A site that mixes positive charge with aromatic and aliphatic side chains poses a double problem: a binder has to cover the nonpolar surfaces without depriving the neighbouring arginines and lysines of water or polar partners. Here the site belongs to a bacterial CENP-V/GFA domain-containing protein, and the binder is a helical minibinder of 90 residues. All structures and changes in binding are computed, not measured.

Target sequence: MIAATCHCGAVRVEVPRKPRSLTNCNCSICRRYGTLWAYYKASEVRVSAAPGATSDYAWGDRRLRFVRCNICACITHWEHILPAASSRVGVNARNFEPESLGPVRIRLLDGASTWKYLG

Starting binder: SLNSRAARDAAKKIAGFTGEEFYNYVQNLDFEDLKKKYTPKEIKGMLSFLLDEADALAAQGKLTKTMHGQIRSVLNSILEEVEAYEEENN

The two are predicted to dock like this:
């Protein structure tokens, strides 16, 4: 497992393998958070935090919640409010130590309009 | 394309689906299950068909922005799994 933590260390997110690529999405929420997403199945991701250590944000059709640390405010991941068996989790890859990931391709995603990867 | 057996099977399965039913169908797709039944080439054909269907449903107003994005995210994630599998086994 490879681990990411928020800045203060209160929230730890573990993934089973190095991501093949990171997604830089330009949709309204993602551009404000400045996050880079690594996607995994929910069953592959382990989130460790004390009860009450996190808050979340959801809007619109309220399918996703974006999770943050209550102490340092780092966005740790997003997840489905009502997950299916194969639902994905978006892990904020900015929370990994750079050496644990090494060089990883960053792909631009047009989440503001088409939901297609750009160039 | 629909020349893929996997794409034809998917087309039959989703016939008559609402946007919500299509969303739920895609959210439950899993590469490990698919590779038991289909070759990588067949799976890619299915993913291409489903991506086109997602865009068509979105254009018809049958998917929210979140639904559309999540559908495409799952399909592209499976495509990455297929490509990784091909590299490992070809």
């Amino acid at each position: 497992m490879i681990a990411a933590t928020c800045h203060c260390g209160a929230v730890r997110v573990e993934v089973p393998r190095k991501p093949r690529s990171l997604t830089n999405c330009n949709c309204s929420i993602c551009r404000r958070y400045g996050t880079l997403w690594a996607y995994y199945k929910a069953s592959e991701v382990r989130v460790s935090a004390a009860p009450g250590a996190t808050s979340d944000y959801a809007w619109g059709d309220r399918r996703l919640r974006f999770v943050r640390c209550n102490i340092c405010a780092c966005i740790t991941h997003w997840e489905h409010i009502l997950p299916a068996a194969s639902s994905r989790v978006g892990v904020n890859a900015r929370n990994f130590e750079p050496e644990s990931l090494g060089p990883v391709r960053i792909r631009l995603l047009d989440g503001a309009s088409t939901w297609k990867y750009l160039g | 394309s629909l020349n893929s057996r996997a794409a034809r099977d998917a087309a039959k399965k989703i016939a008559g689906f609402t946007g919500e039913e299509f969303y739920n169908y895609v959210q439950n797709l899993d590469f490990e299950d698919l590779k038991k039944k289909y070759t990588p080439k067949e799976i890619k054909g299915m993913l291409s068909f489903l991506l086109d269907e997602a865009d068509a449903l979105a254009a018809q107003g049958k998917l929210t922005k979140t639904m559309h994005g999540q559908i495409r995210s799952v399909l592209n994630s499976i495509l990455e799994e297929v490509e990784a599998y091909e590299e490992e086994n070809n």

The binder meets the target mainly through helix 5, supported by helix 2 and nearby loops. Each candidate is compared with the reference, meaning the best design so far, initially the starting binder. Substituted residues always belong to the binder, and the partners they touch to the target.

The first candidate, M67F+E80T, alters helix 5, where M67 rests on target R63, and E80 hydrogen-bonds to S21 and forms a salt bridge with R107. Given this pair, the binder is predicted to bind far worse. F67 still meets R63, while T80 lies against R107 and Y117 without the polar bonds, and the pose shifts. Losing the acid may be costly, but the two effects cannot be separated.

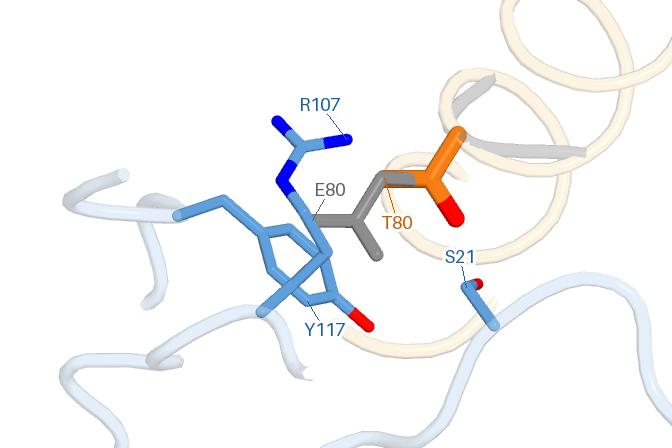
E80T near target S21, R107 and Y117, with the old binder laid onto the new pose; close-ups show the old side chain gray, the new orange and target residues blue. Dashes in these pictures mark polar contacts in a single prediction; the text follows the consensus of the predictions, so the two can differ.

R72D reverses a charge on helix 5, where the arginine lies along target W115 and K116 and hydrogen-bonds to the W115 backbone. Computed affinity turns out far lower. No reliable pose emerges, so new contacts cannot be described; aspartate presumably lacks both the reach and the hydrogen-bond donor that this loop calls for.

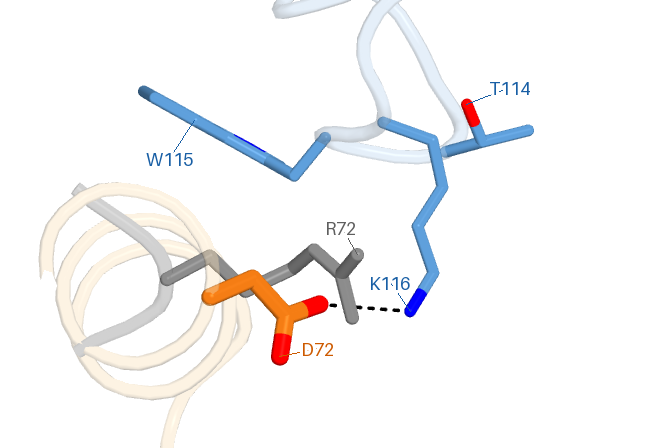
R72D with target T114, W115 and K116.

I78V trims a helix 5 residue that only grazes target R88. In essence, the substitution moves predicted binding nowhere. Valine grazes R88 too, suggesting that the missing carbon does little at the interface. The reference stays.

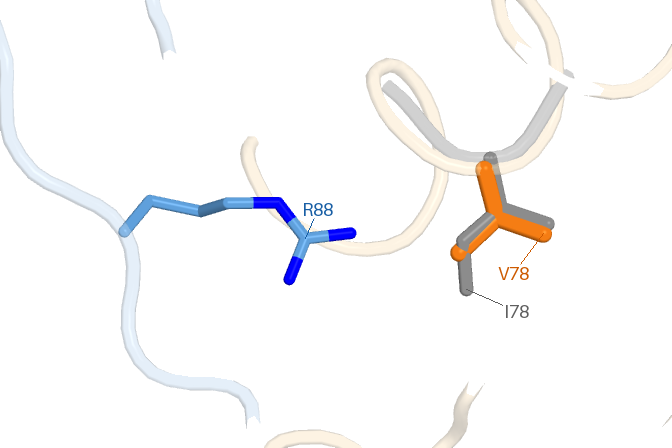
I78V beside target R88.

D30S, in the loop after helix 2, replaces an aspartate paired with target K41. With serine, modelled binding weakens. S30 touches K41 without a salt bridge, the pose shifts, and backbone hydrogen bonds from binder L29 to target S86 and binder K65 to target W115 disappear. The charge pair probably helps position the binder.

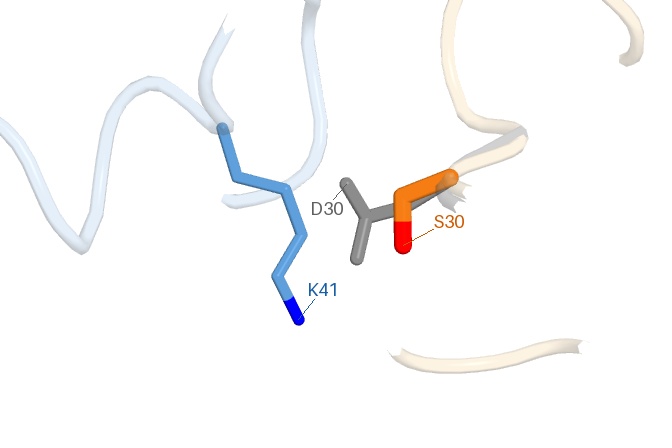
D30S beside target K41, with the old binder laid onto the new pose.

H68Q changes a helix 5 histidine that sits against target W115. With glutamine in place, the binder is expected to bind far worse. Its placement becomes uncertain. Glutamine is similarly polar but has no ring, so ring contact with the tryptophan may be what matters.

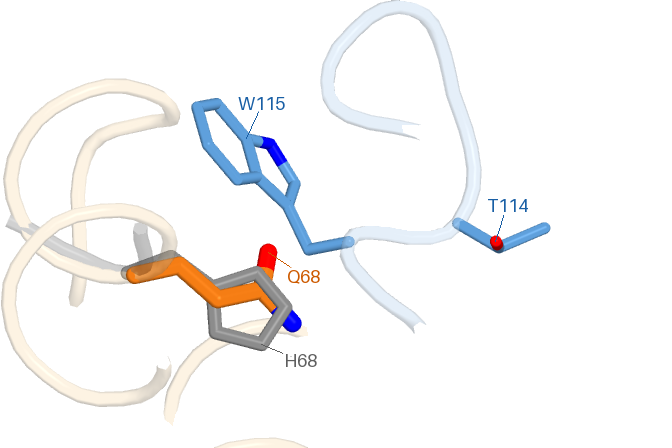
H68Q with target T114 and W115.

Q70L replaces a helix 5 glutamine that nestles among target strand residues L64, W78 and H80 and hydrogen-bonds to H80. For predicted binding, the substitution is beneficial. Leucine gives up that bond, keeps all three neighbours and also touches R63. This largely nonpolar patch seems to suit a hydrocarbon better than an amide, which is costly to strip of water. Q70L enters the reference.

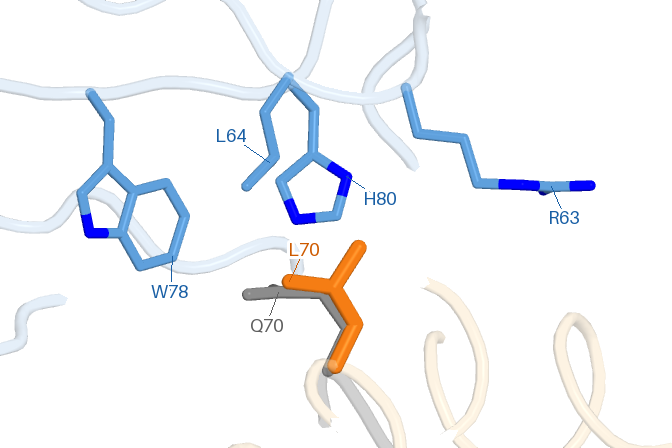
Q70L among target R63, L64, W78 and H80.

N76Q lengthens a helix 5 side chain in light contact with target Y117. If the binder receives it, the prediction is far worse binding. Q76 gains hydrogen bonds to S21 and R107 and contact with Y39, but binder L29 and K65 lose their backbone bonds, and binder E81 its salt bridge to target R88. The local gains may come at the expense of the wider fit.

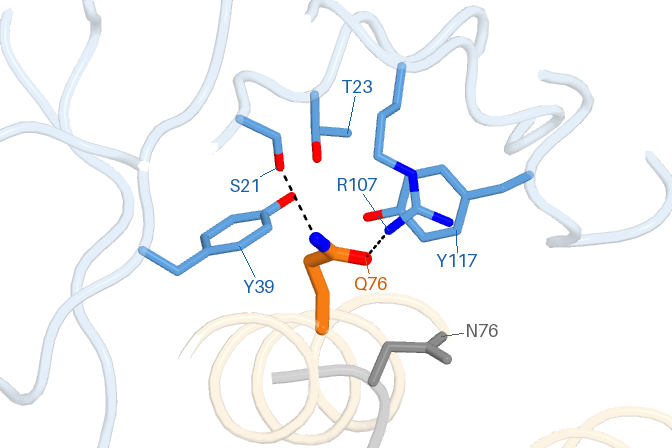
N76Q with target S21, T23, Y39, R107 and Y117.

V74S puts a hydroxyl on helix 5 where valine scarcely reaches target R88. Predicted affinity comes out higher, and V74S is carried forward. Serine hydrogen-bonds to the backbone and side chain of target S86. Binder V26 and Q27 gain backbone bonds to the same loop, while binder L29 loses its bond and E81 its salt bridge. A smaller residue may let the loop settle, so the hydroxyl need not be the cause.

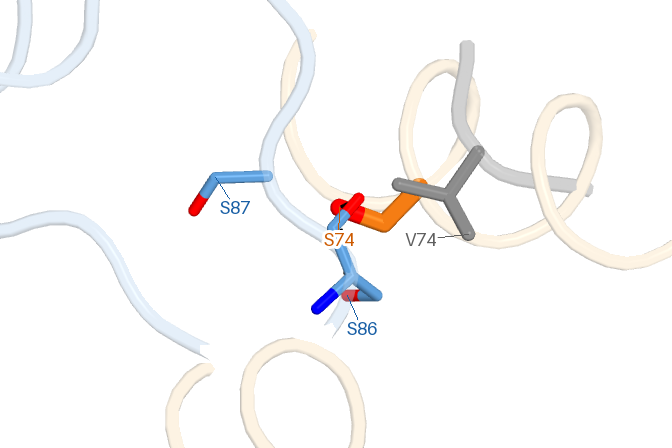
V74S beside target S86 and S87.

D55F, on helix 4, exchanges an aspartate salt-bridged to target K116 for an aromatic ring. Put simply, it pushes computed binding sharply downward. F55 leans on T114 and K116, and binder V26 and Q27 lose backbone bonds to the target, although some other contacts return. Nonpolar contact appears a poor replacement for the charge pair.

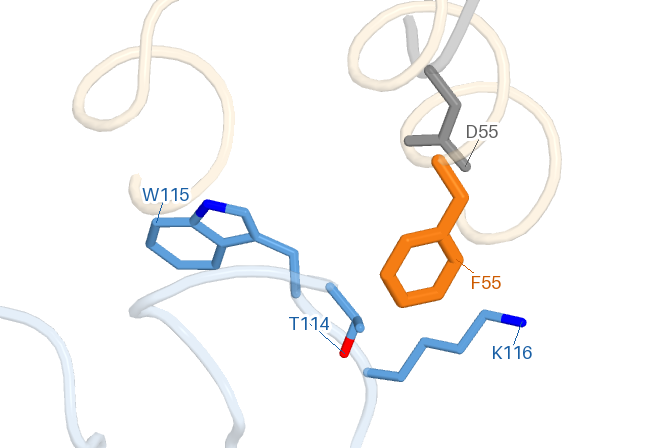
D55F with target T114, W115 and K116.

S77Y enlarges a helix 5 serine that touches target R88. With tyrosine, predicted binding improves. The ring spreads across strand residues Y39, Y40 and K41 as well as R88, and this added coverage plausibly explains the gain. The bond from binder L29 and the salt bridge from D30 return as the V26 and Q27 backbone bonds go. S77Y joins the reference.

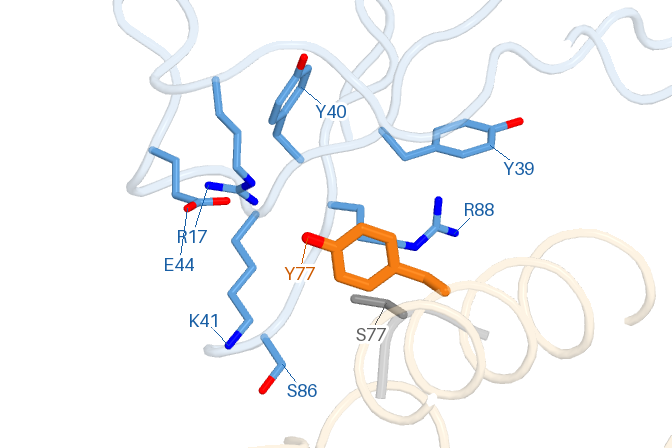
S77Y with target R17, Y39, Y40, K41, E44, S86 and R88.

N28I alters a helix 2 residue that skims target A84, A85 and S86. With isoleucine in place, the modelled binder binds about the same. I28 only brushes A84 and S86, probably burying too little surface to matter, and is not kept.

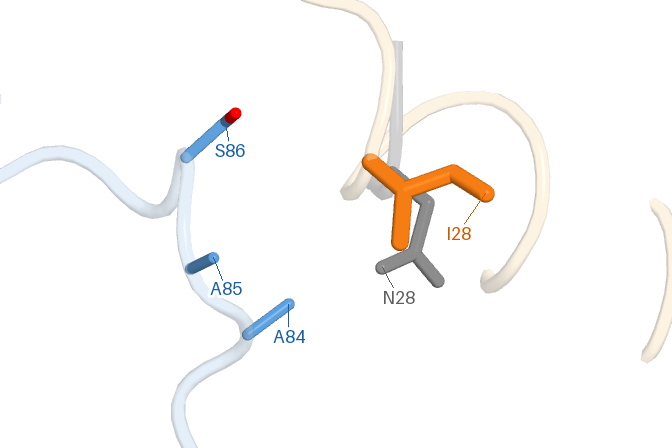
N28I near target A84, A85 and S86.

Y77D swaps the ring covering target Y39, Y40, K41 and R88 for a short acid. For computed binding, this is very harmful. D77 forms a salt bridge with R88 but leaves the other three, and binder L70 loses contact with target W78. A charge pair apparently cannot repay the lost coverage.

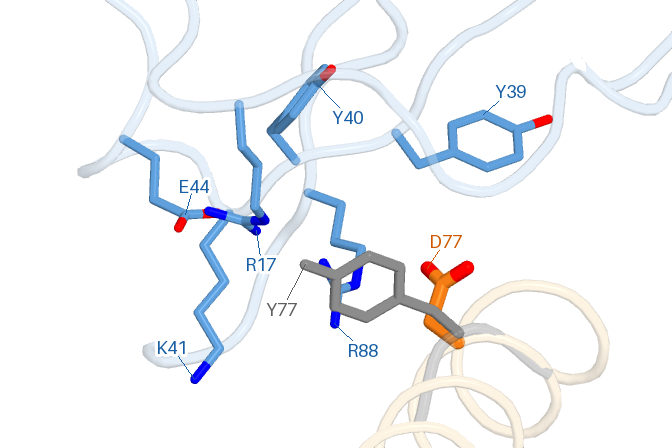
Y77D with target R17, Y39, Y40, K41, E44 and R88.

S74G+A84E changes two helix 5 residues: S74, by now only just in reach of target R88, and binder A84, which rests on target R20. Given both, the binder is expected to bind much as before. E84 adds a salt bridge to R20, G74 remains marginal, and binder S73 loses a hydrogen bond to target R88. The effects may be small or may cancel; neither substitution is retained.

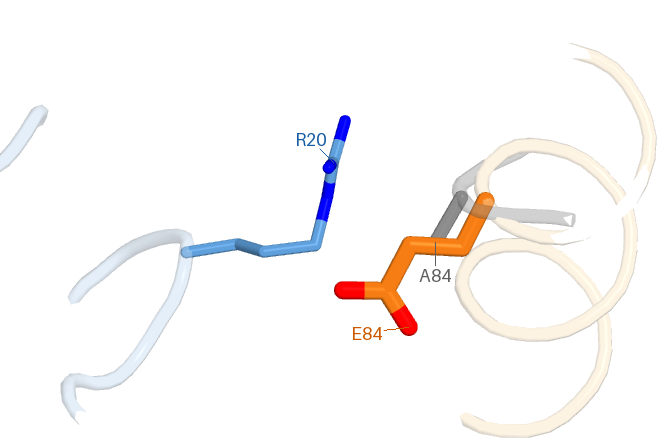
A84E beside target R20.

E81Y removes a helix 5 glutamate currently paired with target K41. Modelled affinity turns out essentially unchanged. Tyrosine hydrogen-bonds to R17 and lies against R20, while binder E87 loses its salt bridge to R20. This looks like an even trade, and the reference stands.

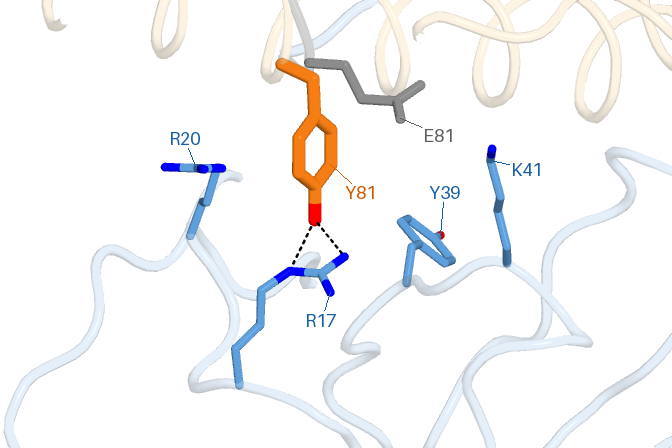
E81Y with target R17, R20, Y39 and K41.

K65H+S73I acts on helix 5, where K65 bonds through its backbone to target W115 and S73 hydrogen-bonds to R88. Overall, the pair pushes predicted binding upward. H65 keeps the backbone bond, adds hydrogen bonds to W115 and the G111 backbone, and fits against S113 and W115. I73 trades its polar bond for contact with Y39 and L109. Either improved fit could account for the gain, and both pass into the reference.

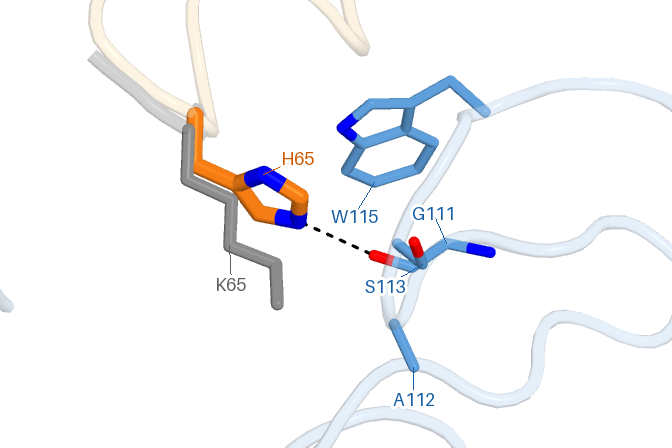
K65H with target G111, A112, S113 and W115.

Y77K replaces a tyrosine that now hydrogen-bonds to target R17 and covers Y39, Y40 and R88. With lysine, computed binding holds steady. K77 runs along Y39 and R88 and bonds to the Y39 backbone; binder E81 gains a salt bridge as E80 loses one. Reaching Y39 may matter more than aromaticity, which would also fit the poorer showing of serine and aspartate. Tyrosine stays.

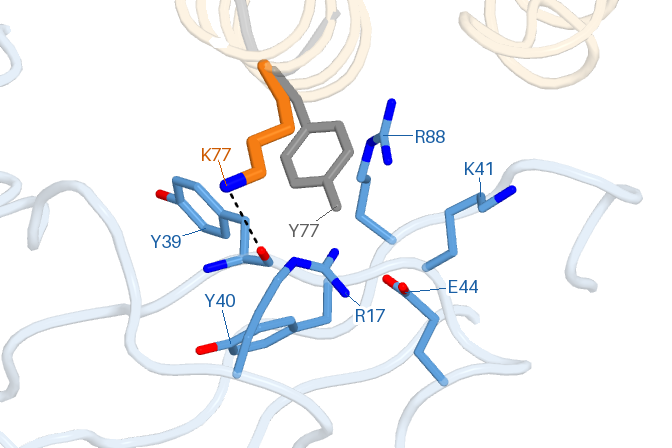
Y77K with target R17, Y39, Y40, K41, E44 and R88.

N76W places a bulky ring where asparagine now sits against target Y117. With tryptophan in place, the binder is predicted to bind worse. W76 touches the same tyrosine, so the contacts do not explain the drop. Taken with N76Q, it suggests limited tolerance for larger side chains here.

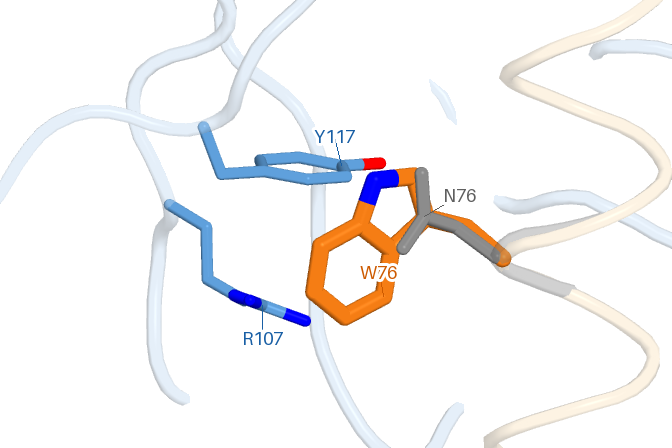
N76W near target R107 and Y117.

H68F exchanges the histidine against target W115 for a nonpolar ring. For modelled binding, the substitution is of little consequence, and it is not adopted. F68 keeps the W115 contact and adds T114. Set beside H68Q, this supports the inference that a ring matters more here than polarity.

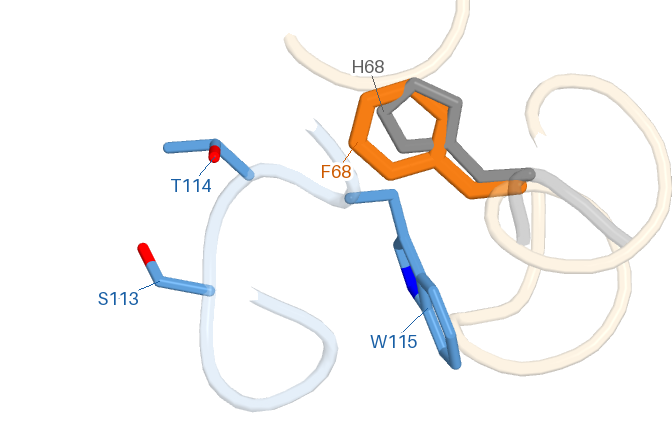
H68F with target S113, T114 and W115.

Q27V+E87S alters Q27 on helix 2, bonded backbone to backbone with target S86, and E87 on helix 5, salt-bridged to target R20. If given this pair, the binder is predicted to bind about as well as the reference. V27 touches H80 and makes a backbone bond to R88, while S87 has no lasting partner. The salt bridge may be dispensable, or its loss may be offset by the valine.

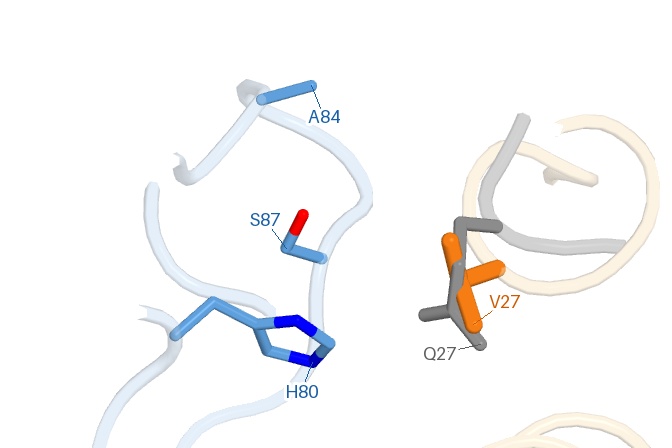
Q27V near target H80, A84 and S87.

The best design overall is the starting binder with K65H+Q70L+S73I+V74S+S77Y, and its predicted binding is far better than that of the start.

Final binder: SLNSRAARDAAKKIAGFTGEEFYNYVQNLDFEDLKKKYTPKEIKGMLSFLLDEADALAAQGKLTHTMHGLIRISLNYILEEVEAYEEENN

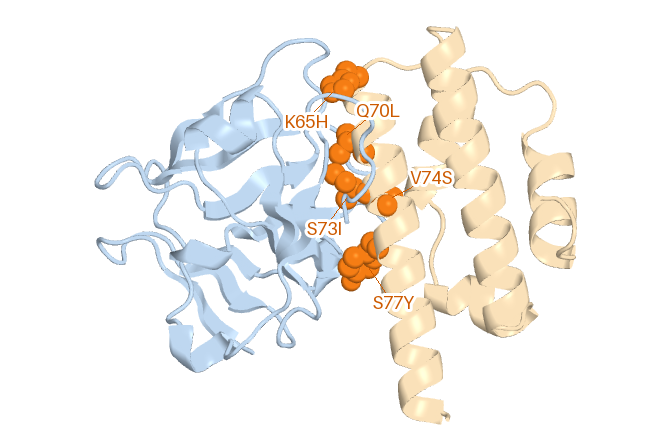
The final complex, with the target pale blue, the binder pale orange and side chains that differ from the start as orange spheres.

Against this target, the predictions favor a helix 5 that covers the strands with nonpolar surface: leucine at binder position 70 for target L64, W78 and H80, and a long side chain at 77, tyrosine or lysine, reaching target Y39. Position 74 seems best kept small. At the loop around target W115, they favor a ring at binder position 68, histidine or phenylalanine, and arginine at 72. Histidine at 65 on that loop and isoleucine at 73 against target Y39 and L109 are supported only as a pair.

Around this core, the predictions favor keeping binder D30 and D55 opposite target K41 and K116, and possibly binder E80 opposite target R107. Binder positions 28, 78 and 81 tolerate the substitutions tried, as do 27, 84 and 87 within paired changes. What they disfavor is a short acid at 72 or 77, loss of the ring at 68, a larger residue at 76, and giving up the aspartates that meet the target's lysines.